# Swapping nanobody side chains against ribosomal protein uL23

The target was large ribosomal subunit protein uL23: MEIIIKPVLTEKMTALTDKQRKVAFIVAKEANKIEIKKAVEAMYGVNVLAVNTQRYQGTAKSRYTKAGVISGRTNSFKKAIVTLAEGDSIDFFSNI

The starting nanobody, numbered sequentially along its chain like the target: QVQLQESGGGLVQAGDSLRLSCAASGRTFSAPEMGWFRQAPGKEREFVAASSVRTRYADSVKGRFTISRNNAKNTVYLQMNSLKPEDTAVYYCVAAVFEDDSSSETKELHYYWGQGTQVTVSS

The two are predicted to dock like this:
Amino acid sequence: MEIIIKPVLTEKMTALTDKQRKVAFIVAKEANKIEIKKAVEAMYGVNVLAVNTQRYQGTAKSRYTKAGVISGRTNSFKKAIVTLAEGDSIDFFSNI
Amino acid sequence: QVQLQESGGGLVQAGDSLRLSCAASGRTFSAPEMGWFRQAPGKEREFVAASSVRTRYADSVKGRFTISRNNAKNTVYLQMNSLKPEDTAVYYCVAAVFEDDSSSETKELHYYWGQGTQVTVSS
């Protein structure tokens, strides 16, 4: 199972990435913090001090028609924000 | 979209220097990392140098090559000193760029590659 899907940048992270050594990833929904830490350390050769996760359930959407209400959800995913040890950084070229 | 164009390659003698440039065109972008890879005939593409929060070099070029970057122009440079025949390769510029691929609040990492510039070092 691939735990780390892709690096991402969110609006909340735009100002903080380099100064606080935090990097965000989309990760497998079933991955726990221990698995995420190990996967990031193995993939990028860095030491991870902390992992914070947030699950997104998707956004409920409703559309009103003359026949009734149509409801659905956007795709769900899990985001992980990892904090790196001092002097470590993610090498975005390691998988290309 | 984003286009990268290398320049500065050529034929030189062992011990000479060359300076490669890579200019970005198209839309304005912010890249957390730009750098250089190379590929010699019959070999796999290999990492050469990168500029991000810090610079990084392959062991084979450390001390001889220097990467630098002009963020205002979205341009990256590779100064290559003390060139050796084993440095002969096509050199590719690469940029890692966070982009909006949807209307989401999340930008995803994408890679852009140049077409490459030939460096040939004769003995």

Every structure and binding change here was predicted by a computational model, not measured.

## K107F and Y111L

In the binder's CDR3, K107 lay against the target's L9, sharing a backbone hydrogen bond. Y111 touched the target's F92, F93 and I96 and hydrogen-bonded to the F92 backbone.

With both swaps in, predicted affinity fell far below the baseline, initially the starting design. No reliable pose emerged. Leucine lacks tyrosine's ring and hydroxyl, a plausible cost, though neither swap was isolated.

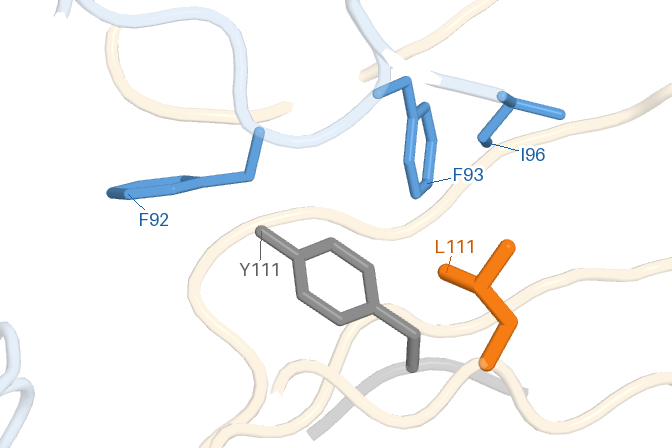
Y111L beside target F92, F93 and I96, with the old side chain gray, the new one orange and target residues blue. Here and below, any dashes link polar atoms that lie close in one sampled model; some don't hold up in repeat predictions, and the text doesn't count them.

## E33D, G35N and R54P

In CDR1, E33 touched the target's F92 and F93 and hydrogen-bonded to the F92 backbone, close to the like-charged D91. G35 grazed target F93, and CDR2's R54 grazed target G87 and S89.

This mutant was expected to bind far less avidly than the baseline, and its placement was uncertain. Aspartate may be too short for the hydrogen bond, and proline could distort CDR2.

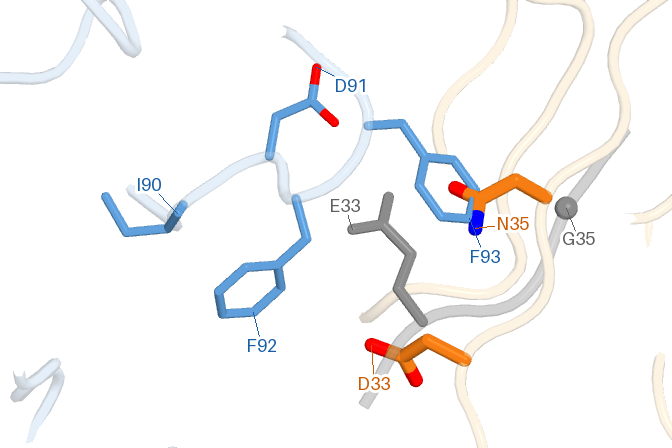
E33D and G35N near target D91, F92 and F93, overlaid on the baseline pose.

## P32L, E105L and E108Y

The binder's P32 rested on target F92. In CDR3, E105 sat near the target's like-charged E11, while E108 formed a salt bridge with target K6.

The model marked the trio as strongly affinity-reducing and gave no dependable pose. Losing the salt bridge may have outweighed any relief from repulsion.

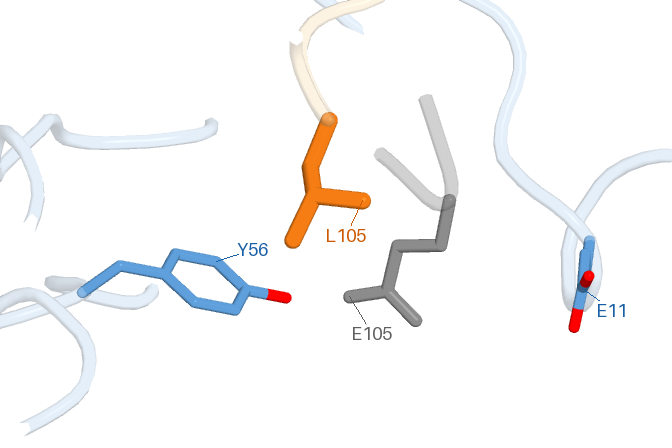
E105L near target E11 and Y56, overlaid on the baseline pose.

## D100Y and T106L

In CDR3, D100 had no lasting contact with the target, and T106 touched target V8.

Once these swaps were in, computed affinity dropped sharply, and the complex could not be modelled with confidence. The old contacts do not explain this, since leucine would seem a reasonable partner for valine.

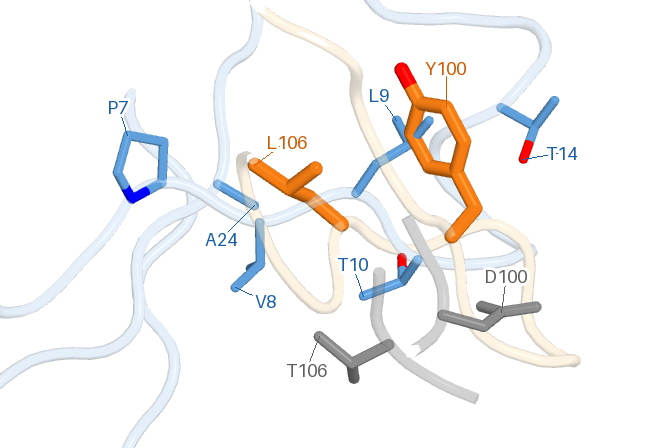
T106L and D100Y with target V8, L9, T10 and T14, overlaid on the baseline pose.

## A96I and F98M

CDR3's A96 brushed the target's F92 and F93, while F98 lay across target P7, V8, L9 and F92.

The mutant was predicted to bind much more weakly, with no clear docking position. Flexible methionine may cover that patch less well than a flat ring, or isoleucine may crowd the target's phenylalanines.

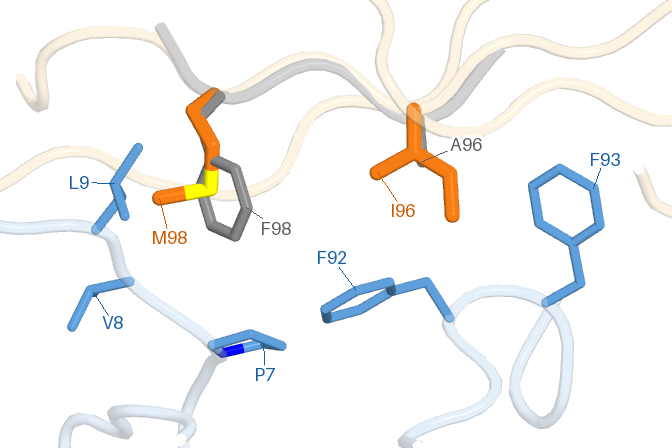
F98M and A96I with target P7, V8, L9, F92 and F93, overlaid on the baseline pose.

## E33Y and R56D

The binder's E33 hydrogen-bonded to the target's F92 backbone, and CDR2's R56 made a salt bridge with target D91.

The predicted verdict was a large loss of affinity, without a trustworthy pose. Aspartate would turn attraction to D91 into repulsion, and tyrosine might not fit where glutamate had.

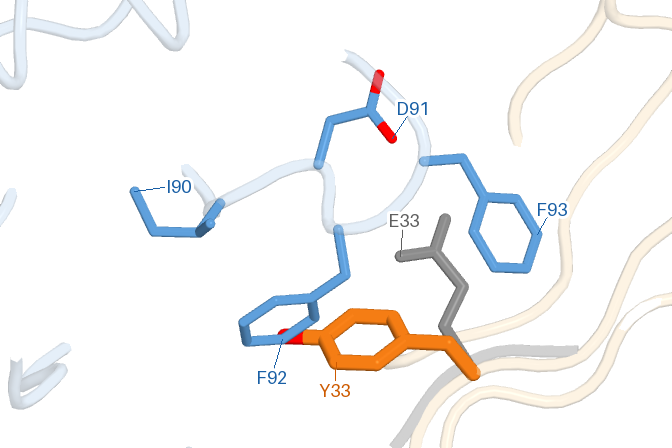
E33Y near target D91, F92 and F93, overlaid on the baseline pose.

## E33R, G35D and V53A

The binder's E33 sat near target D91, with G35 at the edge of target F93. In CDR2, V53 only skimmed target D18 and S89.

With these swaps, modelled affinity was far lower and the pose unresolved. Arginine looks like a natural partner for D91, but any gain may have been swamped by putting a charge at position 35, beside a nonpolar ring.

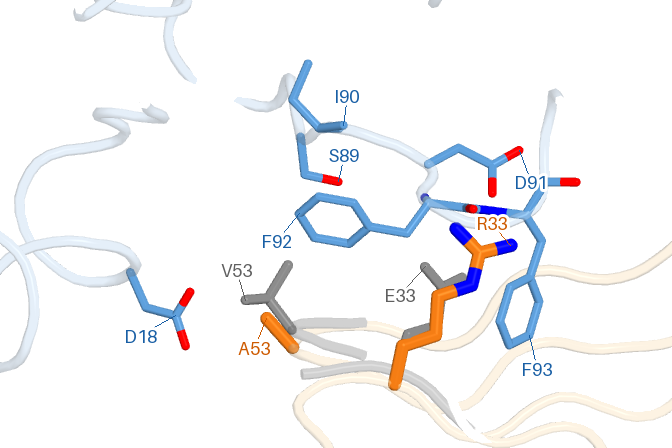
E33R and V53A with target D18, S89, D91 and F92, overlaid on the baseline pose.

## G35S, V53I and A96M

All three binder residues made only glancing contacts: G35 with target F93, V53 with target D18 and S89, and A96 with target F92 and F93.

This binder was expected to hold the target far less tightly, and no convincing complex formed. Every swap added bulk, suggesting that a light contact need not mean spare room.

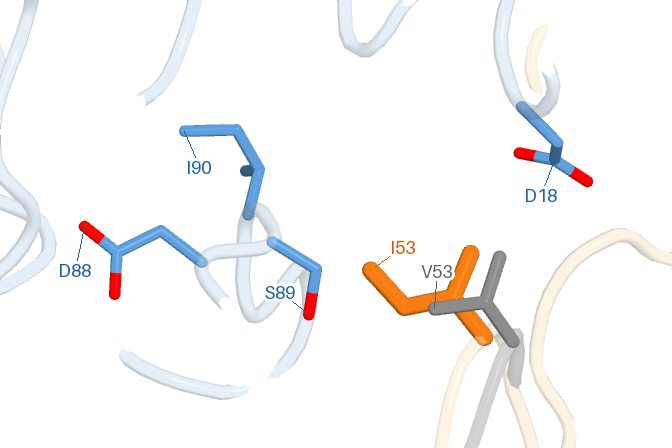
V53I near target D18, D88 and S89, overlaid on the baseline pose.

## E33I, E105Y and E108Y

The binder's E33 and E105 lay near the target's acidic D91 and E11, respectively, while E108 paired with target K6.

The model classed the set as heavily affinity-reducing and could not place it reliably. Removing two possible repulsions also removed the salt bridge and probably the hydrogen bond at position 33.

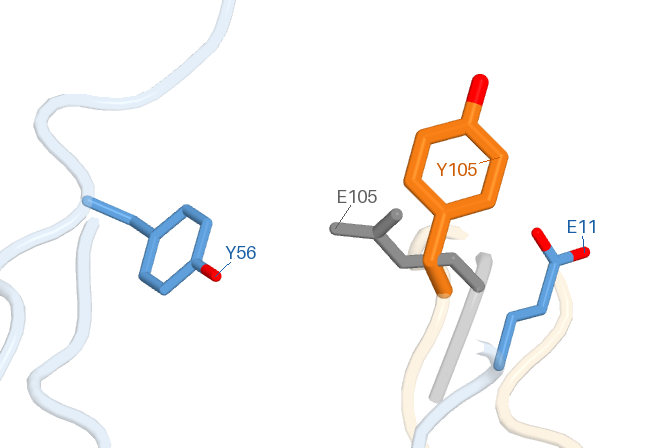
E105Y near target E11 and Y56, overlaid on the baseline pose.

## G35D, E105D and E108K

The binder's G35 bordered target F93, E105 neighbored target E11, and E108 bridged to target K6.

After these swaps, predicted affinity plunged and the pose was uncertain. Lysine facing K6 and aspartate beside F93 were both plausible liabilities.

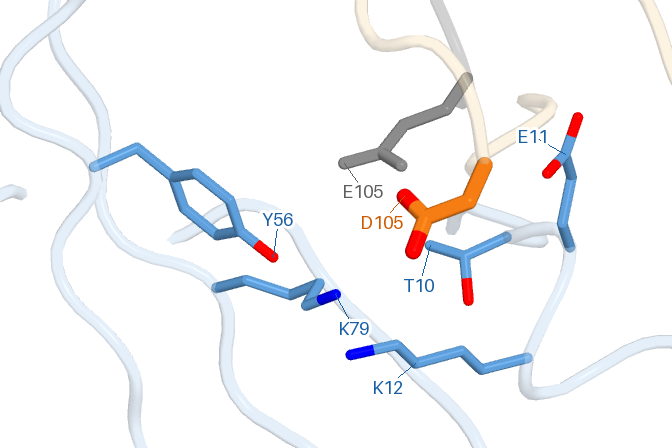
E105D near target T10, E11, K12 and K79, overlaid on the baseline pose.

## G35F, F98Y and L109F

The binder's G35 grazed target F93, and F98 covered target P7, V8, L9 and F92. CDR3's L109 nestled against target P7 and F92.

The mutant was predicted to bind far less avidly, with no credible pose. New rings at positions 35 and 109 may have overfilled the space around the target's phenylalanines.

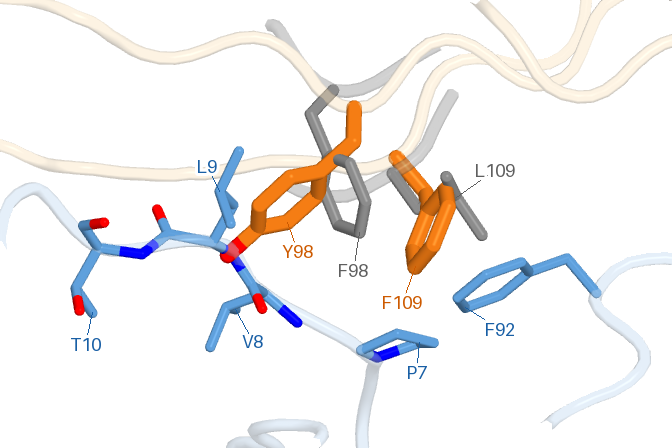
F98Y and L109F with target P7, V8, L9 and F92, overlaid on the baseline pose.

## V53D, F98Y and T106L

The binder's V53 skimmed target D18 and S89, F98 lay on target P7, V8, L9 and F92, and T106 touched target V8.

The model rated this set affinity-enhancing, and it became the baseline. D53 hydrogen-bonded to target S89, and Y98 kept P7, V8 and L9 but lost F92. L106 reached beyond V8 to target I26 and F77, so wider nonpolar contact may have helped. F98Y and T106L had each appeared in a poorly ranked mutant, so their company apparently mattered.

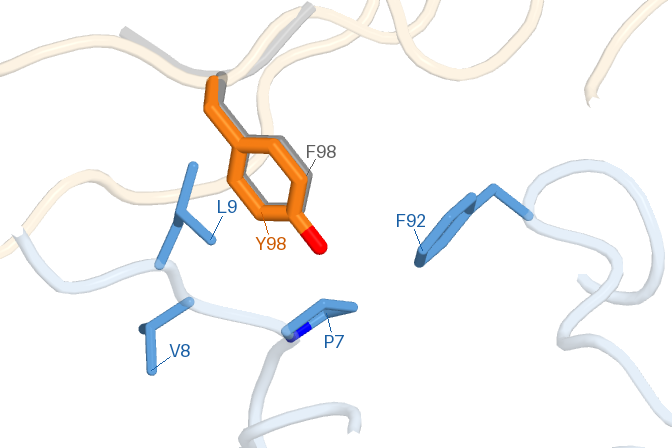
F98Y beside target P7, V8, L9 and F92.

## V94E, S104A and L109F

In CDR3, V94 touched target F93 and S104 brushed target E11. L109 contacted target P7 and F92, now with a backbone hydrogen bond to P7.

With these swaps added, computed affinity fell steeply and no firm pose remained. Burying glutamate against F93 would likely be costly, and phenylalanine may again have been too large at 109.

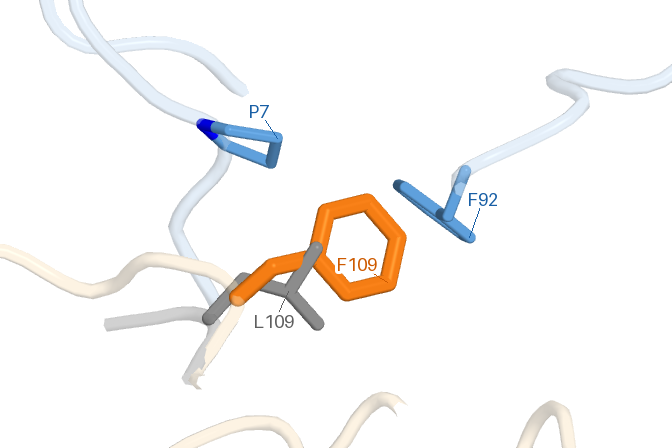
L109F beside target P7 and F92, overlaid on the baseline pose.

## E33W, E105L and E108Q

The binder's E33 still touched target F92 and F93, while E105 only grazed target L9, T10 and E11. E108 lay against target K6 and V8, keeping its salt bridge.

This mutant was expected to bind much less avidly, and its docking was unclear. Glutamine keeps glutamate's shape without the charge that attracts K6, and tryptophan may have crowded position 33.

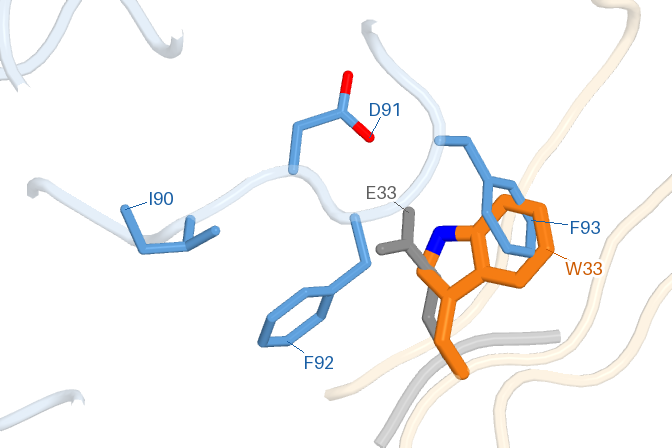
E33W near target D91, F92 and F93, overlaid on the baseline pose.

## P32T and R56T

The binder's P32 rested on target F92, and R56 formed its salt bridge with target D91.

The prediction was roughly affinity-neutral, and the baseline stayed. T32 still touched F92, but T56 made no lasting contact. The binder also lost E33's packing against F92 and D53's hydrogen bond to target S89. That these losses cost so little suggests the D91 salt bridge was dispensable here.

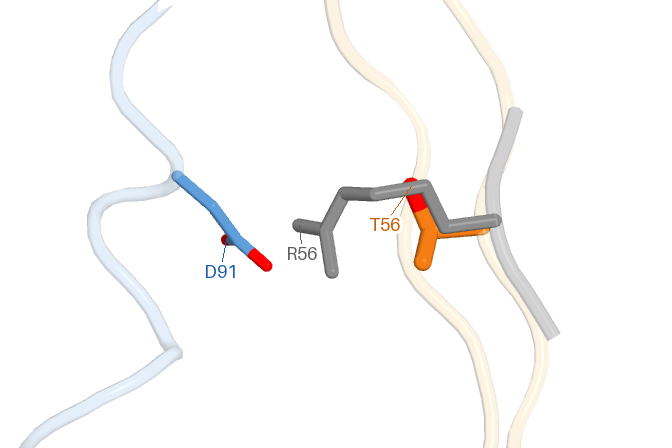
R56T near target D91.

## A50I, Y98S and E105H

CDR2's A50 touched target F93, Y98 covered target P7, V8 and L9, and E105 skimmed target L9, T10 and E11.

Once these went in, predicted affinity was far lower, with no dependable pose. Serine would leave much of the target's strand uncovered, and isoleucine might press too hard on F93.

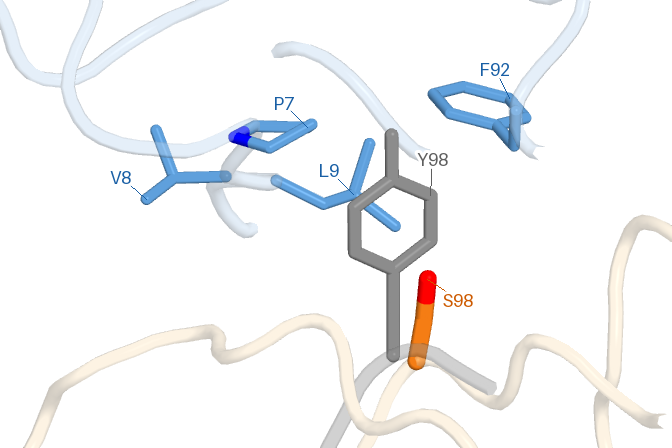
Y98S with target P7, V8, L9 and F92, overlaid on the baseline pose.

## D100Y and K107Y

The binder's D100 had no steady partner, while K107 lay against target L9 and shared a backbone hydrogen bond with it.

This mutant was expected to bind more avidly and became the baseline. Y107 kept both interactions and added target T14, while L106 gained target T10. Y100 made no lasting contact, so the broader ring at 107 is the likelier contributor, although the swaps were not separated.

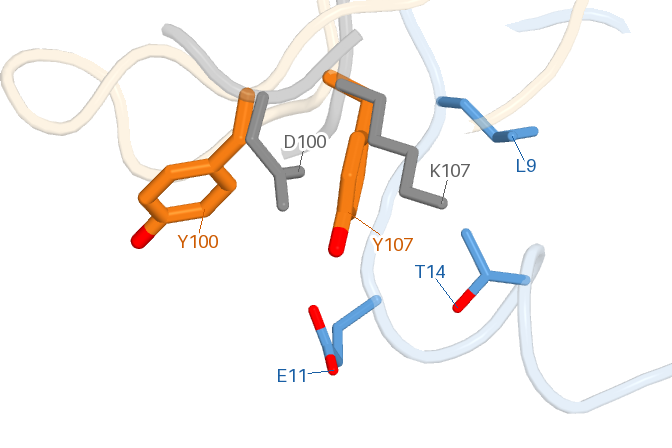
K107Y and D100Y with target L9, E11 and T14.

## E33H, R54Q and Y98N

The binder's E33 touched target F93 and hydrogen-bonded to the F92 backbone. R54 now hydrogen-bonded to target S89 and the G87 backbone, and Y98 covered target P7, V8 and L9.

The model labelled the trio strongly affinity-reducing and found no reliable pose. Shortening positions 54 and 98 plausibly cost both hydrogen bonds and nonpolar cover.

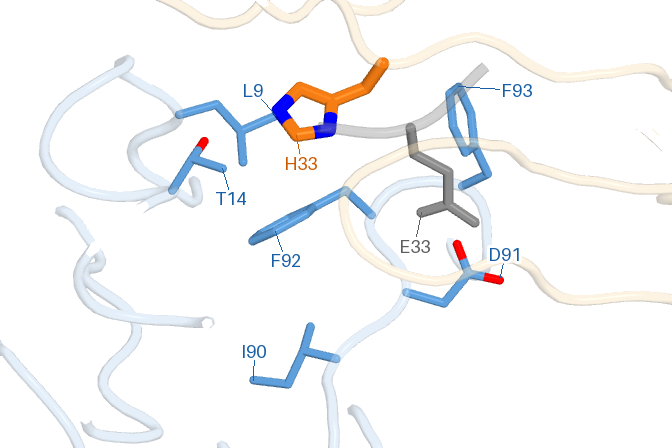
E33H with target D91, F92 and F93, overlaid on the baseline pose.

## What uL23 wants from a binder

The best design carried V53D, F98Y, D100Y, T106L and K107Y. It was predicted to bind far better than the start, with moderate confidence in its interface.

Its sequence: QVQLQESGGGLVQAGDSLRLSCAASGRTFSAPEMGWFRQAPGKEREFVAASSDRTRYADSVKGRFTISRNNAKNTVYLQMNSLKPEDTAVYYCVAAVYEYDSSSELYELHYYWGQGTQVTVSS

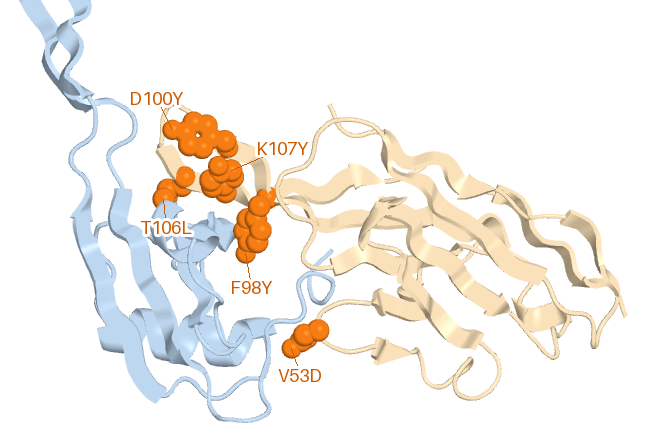
The final complex, with the target pale blue, the binder pale orange and the changed side chains as orange spheres.

The predictions favored covering two largely nonpolar patches. Along the target's K6 to L9 strand, that meant an aromatic ring at binder position 98, leucine at 106 reaching target I26 and F77, and tyrosine at 107 spanning target L9 and T14. The binder's Y107 and L109 held the strand through backbone hydrogen bonds, and acidic E108 paired with target K6.

Around the target's F92, F93 and I96, they favored the binder's original set: rings at F37, Y111 and W113, compact nonpolar residues at A50, V94 and L109, and E33 for its hydrogen bond. At the rim, binder R54 bonded to target G87 and S89, while R56 appeared replaceable by threonine.

The predictions argued against added bulk or charge near target F93, especially at binder positions 35, 50, 94 and 96, and against losing the ring at 98. Every mutant that replaced the binder's E33, E105 or E108 also fared badly, even though the first two started near like charges. Because swaps always came in groups, these preferences remain inferences.